Target, an ABM domain-containing protein from Actinomycetes: MITVLARLTSRPGEHESLLAVLTAYADHVKTERGTVVFQLFTEPESPRTVVAFEVYADQEALDEHSRSQQRVELGRHLEELVESASLSWLEPLAGHGLPITSPR

Starting nanobody (numbered sequentially along the chain): QVQLVESVGGLVQPGDSLRLSCAASGPNIPPDAQAWFRQVPGKEREFVSHIKDDGSIKYADSVEGRFTISRDSAKRTVYLQMNTLAPEDTAAYYCAASYIPFFSGIRASRYQSWGQGTLVTVSS

Structure prediction before any mutation:
């Protein structure tokens, strides 16, 4: 499984628009078979930032997600709305409530 | 972690050519855009060129006609061919990648992965 943590910080004045675009996109993601988790969070102490926690079944699932028309359209909105973004690729360690791949 | 590693730069004479490469390793995550930036000490990092997933290419005005960006997706490598080098091209050169569709361009803040940089010196 491939785990990504994304942080998207909106331009000043664009936070509500960013929320709207991302929540609409999250509805589409429900149709992606290989997307195991796609959860959005807000950070009360960083009000212009949205966090996305993403889990894909494998490389093929990530590739399909990245090339989808909806993801491409999302990117065009993000170009206008987002000031900065960061991505972290994560390895599973341990936990409860989410699919656990390997204890290694 | 996707890692980007630039080839060794060098010391060259004005008018010379040099080719840089940048190889990606780690998780095979296809980038939306791959770019070259450069930095002179004491100055901000400056855009040089990018190539997007759809094949579109952009150059900074200062290098257009002299520099060529290309890639080999099978090798996960991007190249910068630098021709007709001049002393003003002396800088640390960095490769970068963006993984967010259409979230690239000339601003360094749009890129999530960076190489460690390689020095290119053009003697005066």
């Amino acid at each position: 499984m491939i785990t990504v943590l994304a942080r998207l910080t909106s331009r000043p004045g664009e936070h509500e628009s960013l929320l709207a675009v991302l929540t609409a996109y999250a509805d589409h993601v429900k149709t992606e078979r290989g997307t195991v988790v796609f959860q959005l969070f807000t950070e009360p102490e960083s009000p212009r930032t949205v966090v996305a926690f993403e889990v894909y079944a494998d490389q093929e699932a990530l590739d399909e997600h990245s090339r989808s028309q909806q993801r491409v359209e999302l990117g065009r909105h993000l170009e206008e709305l987002v000031e900065s973004a960061s991505l972290s690729w994560l390895e599973p360690l341990a936990g409860h409530g989410l699919p656990i791949t390997s204890p290694r | 972690q996707v890692q980007l590693v630039e080839s060794v730069g060098g010391l060259v004479q004005p008018g010379d050519s040099l080719r840089l490469s940048c190889a990606a390793s780690g998780p095979n995550i296809p980038p939306d855009a791959q770019a070259w930036f450069r930095q002179v000490p004491g100055k901000e990092r400056e855009f040089v060129s990018h190539i997007k997933d759809d094949g579109s290419i952009k150059y900074a005005d200062s290098v257009e006609g002299r520099f060529t960006i290309s890639r080999d997706s099978a090798k996960r490598t991007v190249y910068l061919q630098m021709n007709t080098l001049a002393p003003e091209d002396t800088a640390a050169y960095y490769c970068a990648a963006s993984y967010i569709p259409f979230f690239s361009g000339i601003r360094a803040s749009r890129y999530q992965s960076w190489g460690q940089g390689t020095l290119v010196t053009v003697s005066s």

Every structure and binding outcome described here is computed rather than measured.

## Variant 1

In the binder's CDR3, Y99 rests on target L87 and W89, and F103 on target V82, S84 and A85. Do Y99N and F103Y damage binding?

Prediction: They do; binding suffers. No reliable pose emerges, perhaps because asparagine offers less nonpolar surface. The starting design remains the baseline.

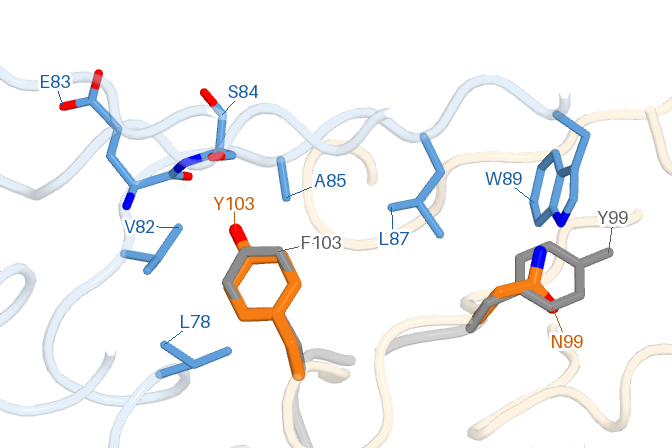
Y99N and F103Y overlaid on the earlier pose near target V82, A85, L87 and W89, with old side chains gray, new ones orange and target residues blue. Dashes in these pictures mark polar contacts in a single prediction; only those that persist from model to model count as bonds in the text.

## Variant 2

Beside binder Y99, I100 only grazes target L8, R71, L78, A85 and L87. Is binding preserved, improved or reduced following Y99F and I100F?

Prediction: Greatly improved. The pose shifts, and F100 settles against target A6, L8, A85, S86 and L87. F99 keeps target L87 and gains a backbone hydrogen bond to target R71. The larger ring at 100 plausibly fills a hydrophobic patch, though neither mutation is tested alone. Both enter the baseline.

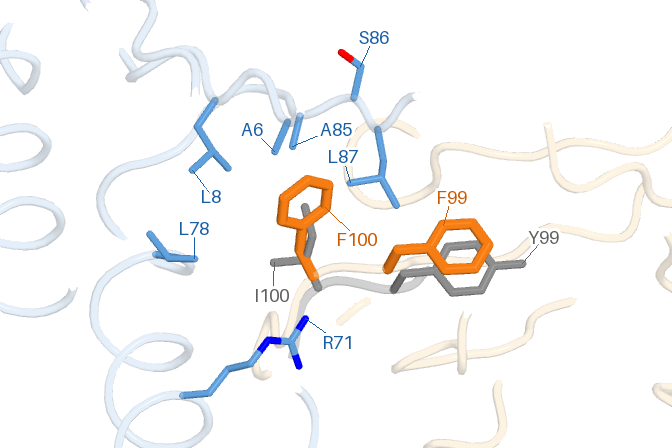
Y99F and I100F with target A6, L8, R71, A85 and L87.

## Variant 3

Binder F99 and F100 hold those new contacts, while R107 has no lasting partner. Does the F99Y, F100G, R107P variant grip the target more tightly?

Prediction: Seemingly not; its grip loosens sharply. The binder has no dependable placement. Glycine removes the ring covering the target's strands, a likely contributor. The baseline stands.

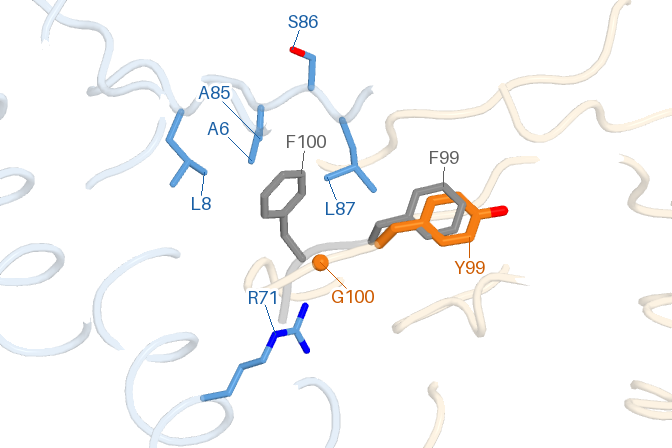
F99Y and F100G overlaid on the earlier pose near target A6, L8, R71 and L87.

## Variant 4

I29 in the binder's CDR1 touches target L87 and W89, and P101 in CDR3 meets helical target residues R71, G75 and L78. What happens when the binder carries I29Y and P101L?

Prediction: Binding probably deteriorates severely. The pose becomes uncertain. Either larger side chain might crowd the interface, and leucine lacks proline's backbone constraint. Neither is kept.

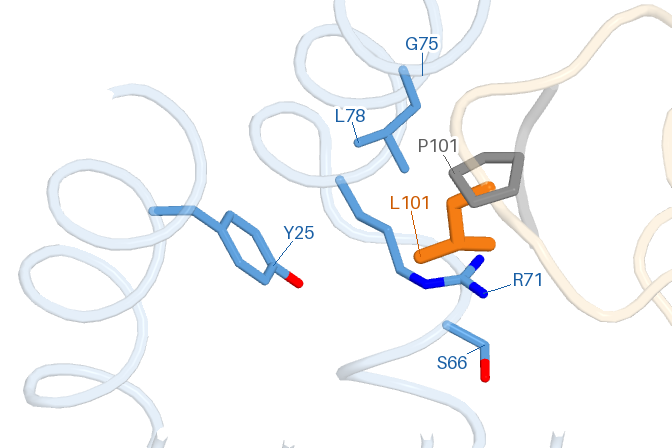
P101L overlaid on the earlier pose near target R71, G75 and L78.

## Variant 5

Near binder I29, D32 forms a salt bridge with target R71. Do I29L and D32Y harm binding?

Prediction: They do, badly. L29 keeps target W89 but loses L87, and Y32 finds no steady partner. Binder F99 also loses its bond to target R71, and CDR1 loses contacts with target Q59 and L62. Removing the charge pair may unsettle both loops. The baseline is unchanged.

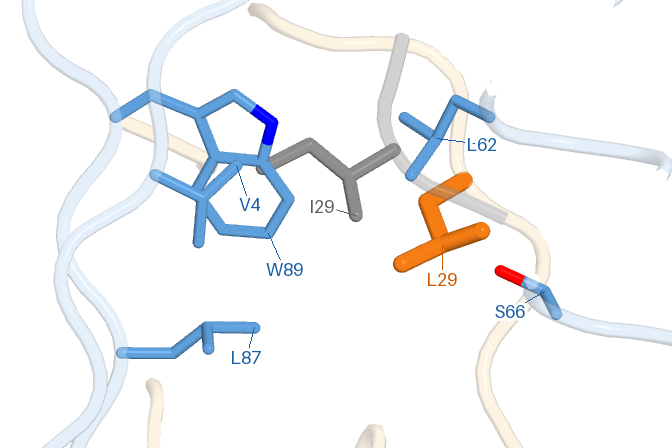
I29L with target V4, L62, L87 and W89.

## Variant 6

Binder P101 lies against the target helix, while S109 brushes target E83, S84 and A85. Is binding preserved, improved or reduced after P101E and S109D?

Prediction: Greatly reduced. No convincing complex forms. Besides removing proline, the pair adds negative charge near target L78 and acidic E83, which may suit neither. Both are dropped.

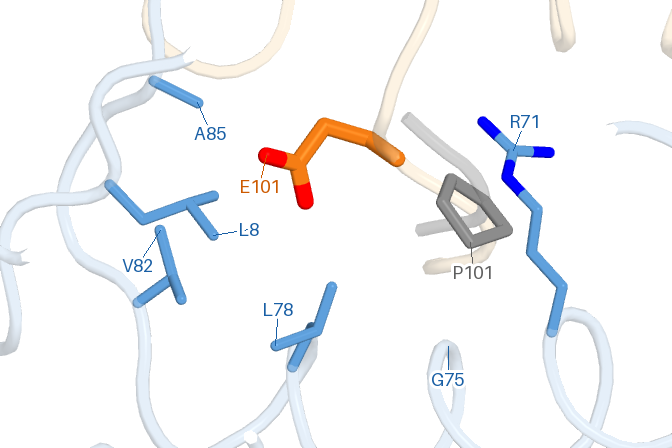
P101E overlaid on the earlier pose near target R71, G75 and L78.

## Variant 7

Binder F99 contacts target R71 and L87, P101 meets the helix, and S104 makes a backbone hydrogen bond to target E79. Does the F99V, P101I, S104T variant hold on more tightly?

Prediction: Seemingly not; it holds far less well. Its placement is unreliable. Three beta-branched residues could distort CDR3, but their effects cannot be separated. The baseline stays.

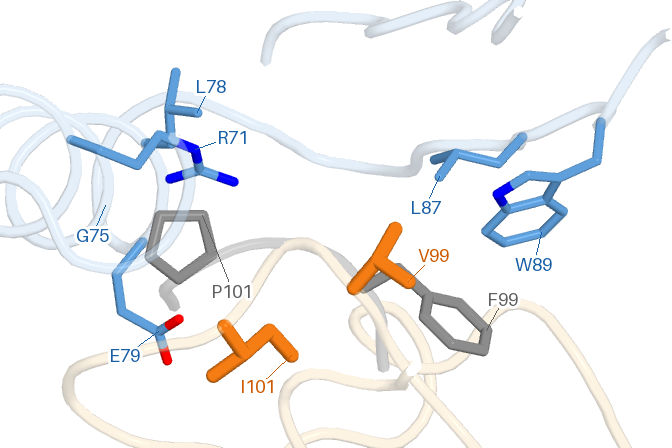
F99V and P101I with target R71, G75, L78 and L87.

## Variant 8

Binder S104 engages only target E79, through that backbone bond. What happens to binding with S104R alone?

Prediction: Binding probably improves. R104 keeps the bond and lays its long side chain against target E79. Its positive charge likely suits the acidic target pair E79 and E80. S104R joins the baseline.

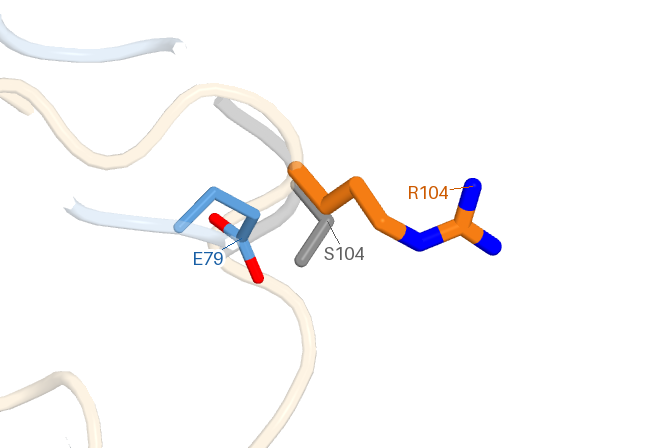
S104R beside target E79.

## Variant 9

Binder P101 still sits against target R71, G75 and L78. Does P101N alone damage binding?

Prediction: It does, severely. The pose is no longer trustworthy. This single mutation suggests that proline's compact, rigid ring shapes CDR3 to fit the helix, consistent with the leucine, glutamate and isoleucine variants. P101 stays.

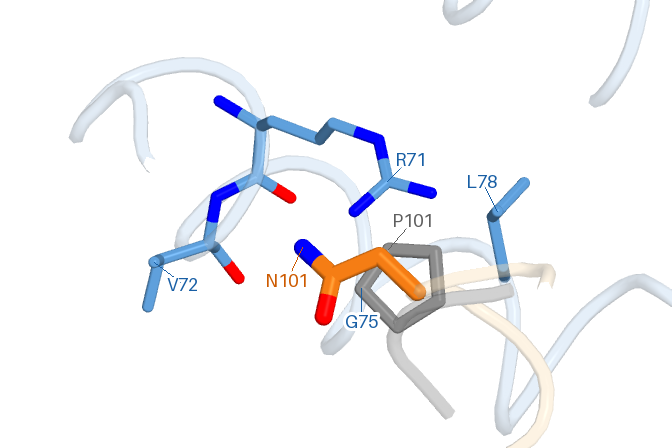
P101N overlaid on the earlier pose near target R71, V72, G75 and L78.

## Variant 10

Binder I29 touches target L87 and W89, while G105 and S109 skim target E79 and E83, respectively. Is binding preserved, improved or reduced following I29L, G105P and S109N?

Prediction: Improved. L29 retains both partners, and P105 remains peripheral but may stiffen the loop. Binder N109 and Q112 gain hydrogen bonds to the backbones of target E83 and A85, respectively. Credit cannot be divided, though leucine's acceptance here casts suspicion on D32Y in variant 5. All three enter the baseline.

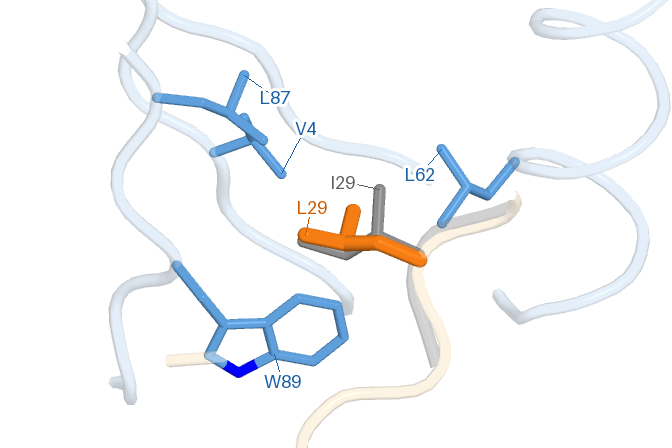
I29L among target V4, L62, L87 and W89.

## Variant 11

Binder P30 touches target L62, F100 covers the strand patch, and F102 meets target L78, E79, V82 and A85. Does the P30H, F100L, F102W variant grip more tightly?

Prediction: Seemingly not; its grip is much weaker. H30 trades target L62 for Q59 and a hydrogen bond to D63. L100 keeps only target L8 and L87, and W102 loses target E79. Thinner hydrophobic coverage may outweigh the new bond. None is kept.

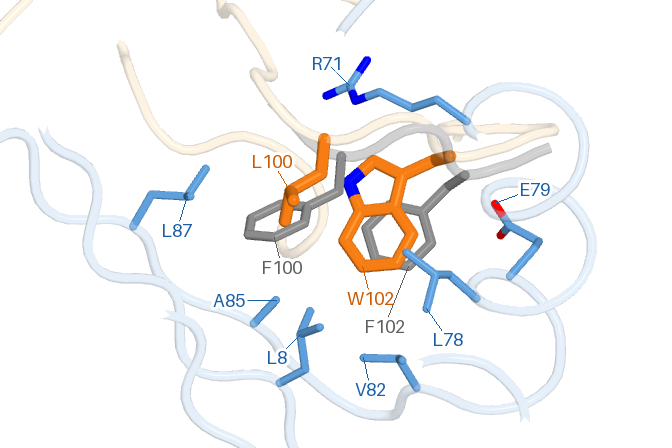
F100L and F102W with target L8, L78, V82, A85 and L87.

## Variant 12

Binder L29 leans on target L87 and W89, P30 on target L62, and F102 on target L78, E79, V82 and A85. What happens with L29F, P30T and F102M?

Prediction: Binding probably deteriorates. F29 adds target V4 and L62, but T30 merely brushes target D63, and M102 loses target A85. The losses may outweigh the broader contact at 29. The baseline holds.

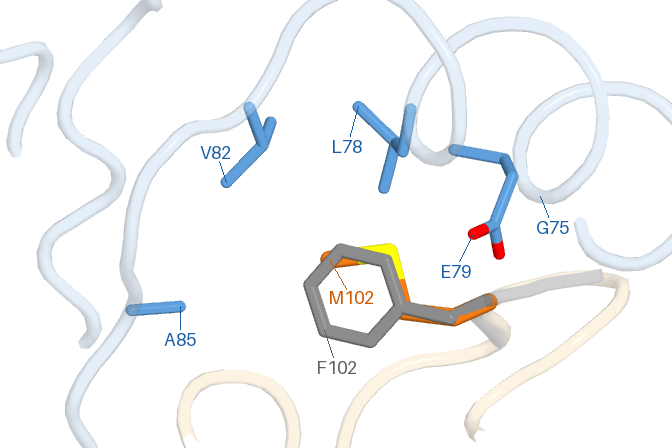
F102M with target L78, E79, V82 and A85.

## Variant 13

Binder L29 and F102 have the same largely hydrophobic partners. Do L29Q and F102L impair binding?

Prediction: They do, considerably. Q29 touches target L62 and hydrogen-bonds to W89 but gives up L87. L102 reaches only target L78, suggesting leucine cannot span the surface that phenylalanine covers. Both are discarded.

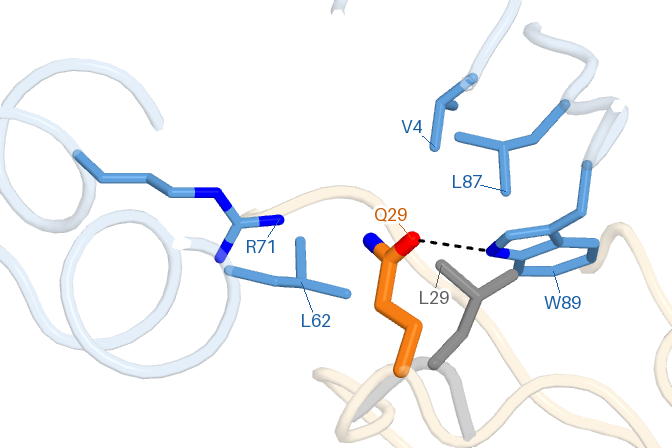
L29Q with target L62, L87 and W89.

## Variant 14

Binder F99 and F100 sit beside target L87, while F103 contacts target R76 and E79. Is binding preserved, improved or reduced following F99Y, F100I and F103L?

Prediction: Reduced. Y99 reproduces the contacts of F99, but I100 retains only target A85. L103 keeps the backbone bond to target E79 while losing R76. This hints that the ring at 100 mattered more than Y99F in variant 2. The baseline remains.

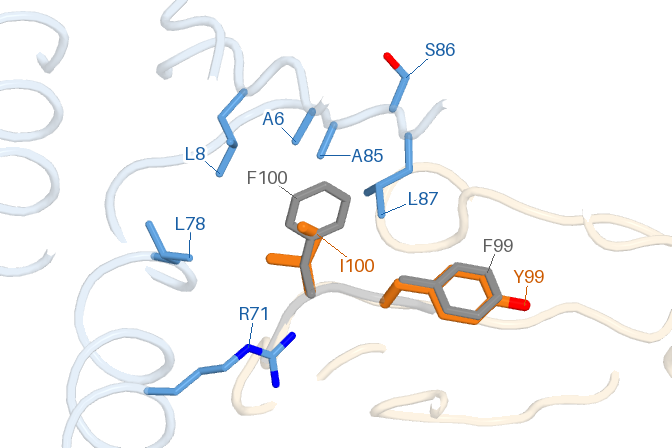
F99Y and F100I with target A6, L8, R71, A85 and L87.

## Variant 15

Binder P30 touches target L62 and F102 spans target L78 to A85, while R104 now also forms a salt bridge with target E80. Does the P30L, F102Y, R104E variant hold on more tightly?

Prediction: Seemingly not; its grip loosens. L30 only grazes target D63, and Y102 loses target A85. E104 keeps just the backbone bond to target E79, its negative charge probably ill suited to these glutamates. None carries forward.

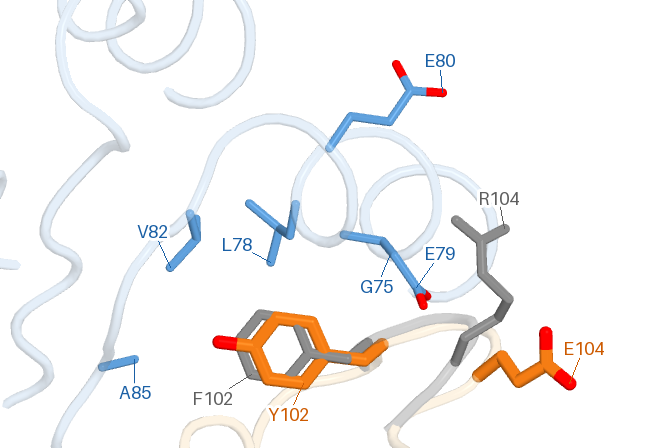
F102Y and R104E with target L78, E79, E80, V82 and A85.

## Variant 16

Binder F102 bridges target L78, E79, V82 and A85, while P105 hardly reaches target E79. What happens with F102V and P105M?

Prediction: Binding probably deteriorates sharply. V102 keeps only target L78 and E79, and M105 has no stable contact. Binder F99 also loses target L87. A shorter side chain and a looser loop may both contribute. Neither is kept.

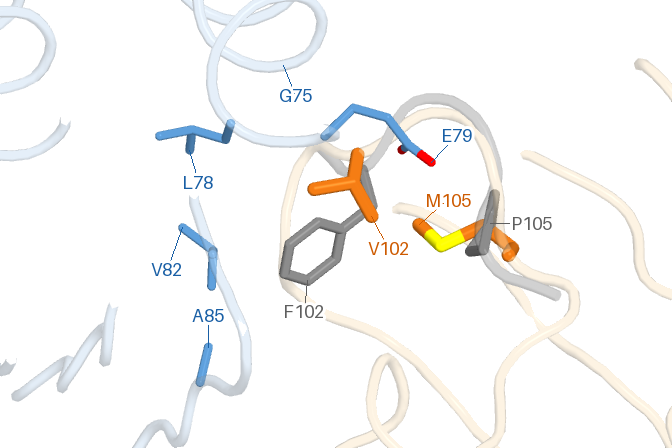
F102V and P105M with target L78, E79, V82 and A85.

## What the predictions favor

The best design is variant 10, predicted with a confident interface to bind far better than the start. It carries I29L, Y99F, I100F, S104R, G105P and S109N.

Final sequence: QVQLVESVGGLVQPGDSLRLSCAASGPNLPPDAQAWFRQVPGKEREFVSHIKDDGSIKYADSVEGRFTISRDSAKRTVYLQMNTLAPEDTAAYYCAASFFPFFRPIRANRYQSWGQGTLVTVSS

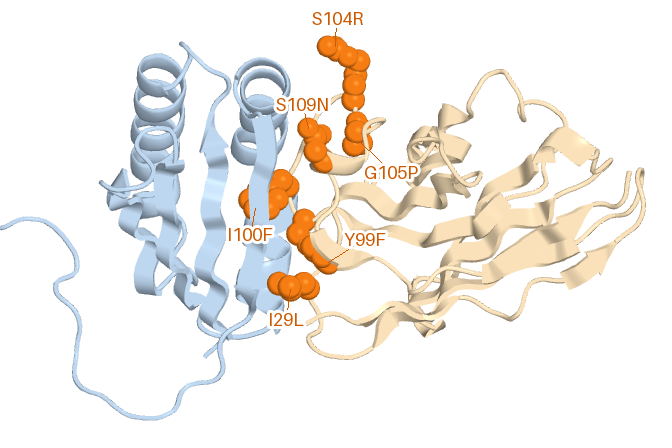
The final complex, with the target pale blue, the binder pale orange and side chains that differ from the start as orange spheres.

The predictions favor a hydrophobic center in the binder's CDR3: phenylalanine at 100 over target A6, L8, A85 and L87, proline at 101 against the helix, and phenylalanine at 102 across target L78, V82 and A85. Aromatic rings at 99 and 103 flank it, while an aliphatic residue at 29 and proline at 30 cover target L87, W89 and L62.

Around this center, the favored design matches charges, pairing binder D32 with target R71, R104 with target E80, and R110 with target E79. Binder N109 and Q112 add hydrogen bonds to the target backbone.

The predictions argue against replacing P101, shrinking the rings at 100 or 102, removing the charge at 32, and placing acids near target E79, E80 or E83. Only S104R and P101N are tested alone, so the other preferences are inferred from combined mutations.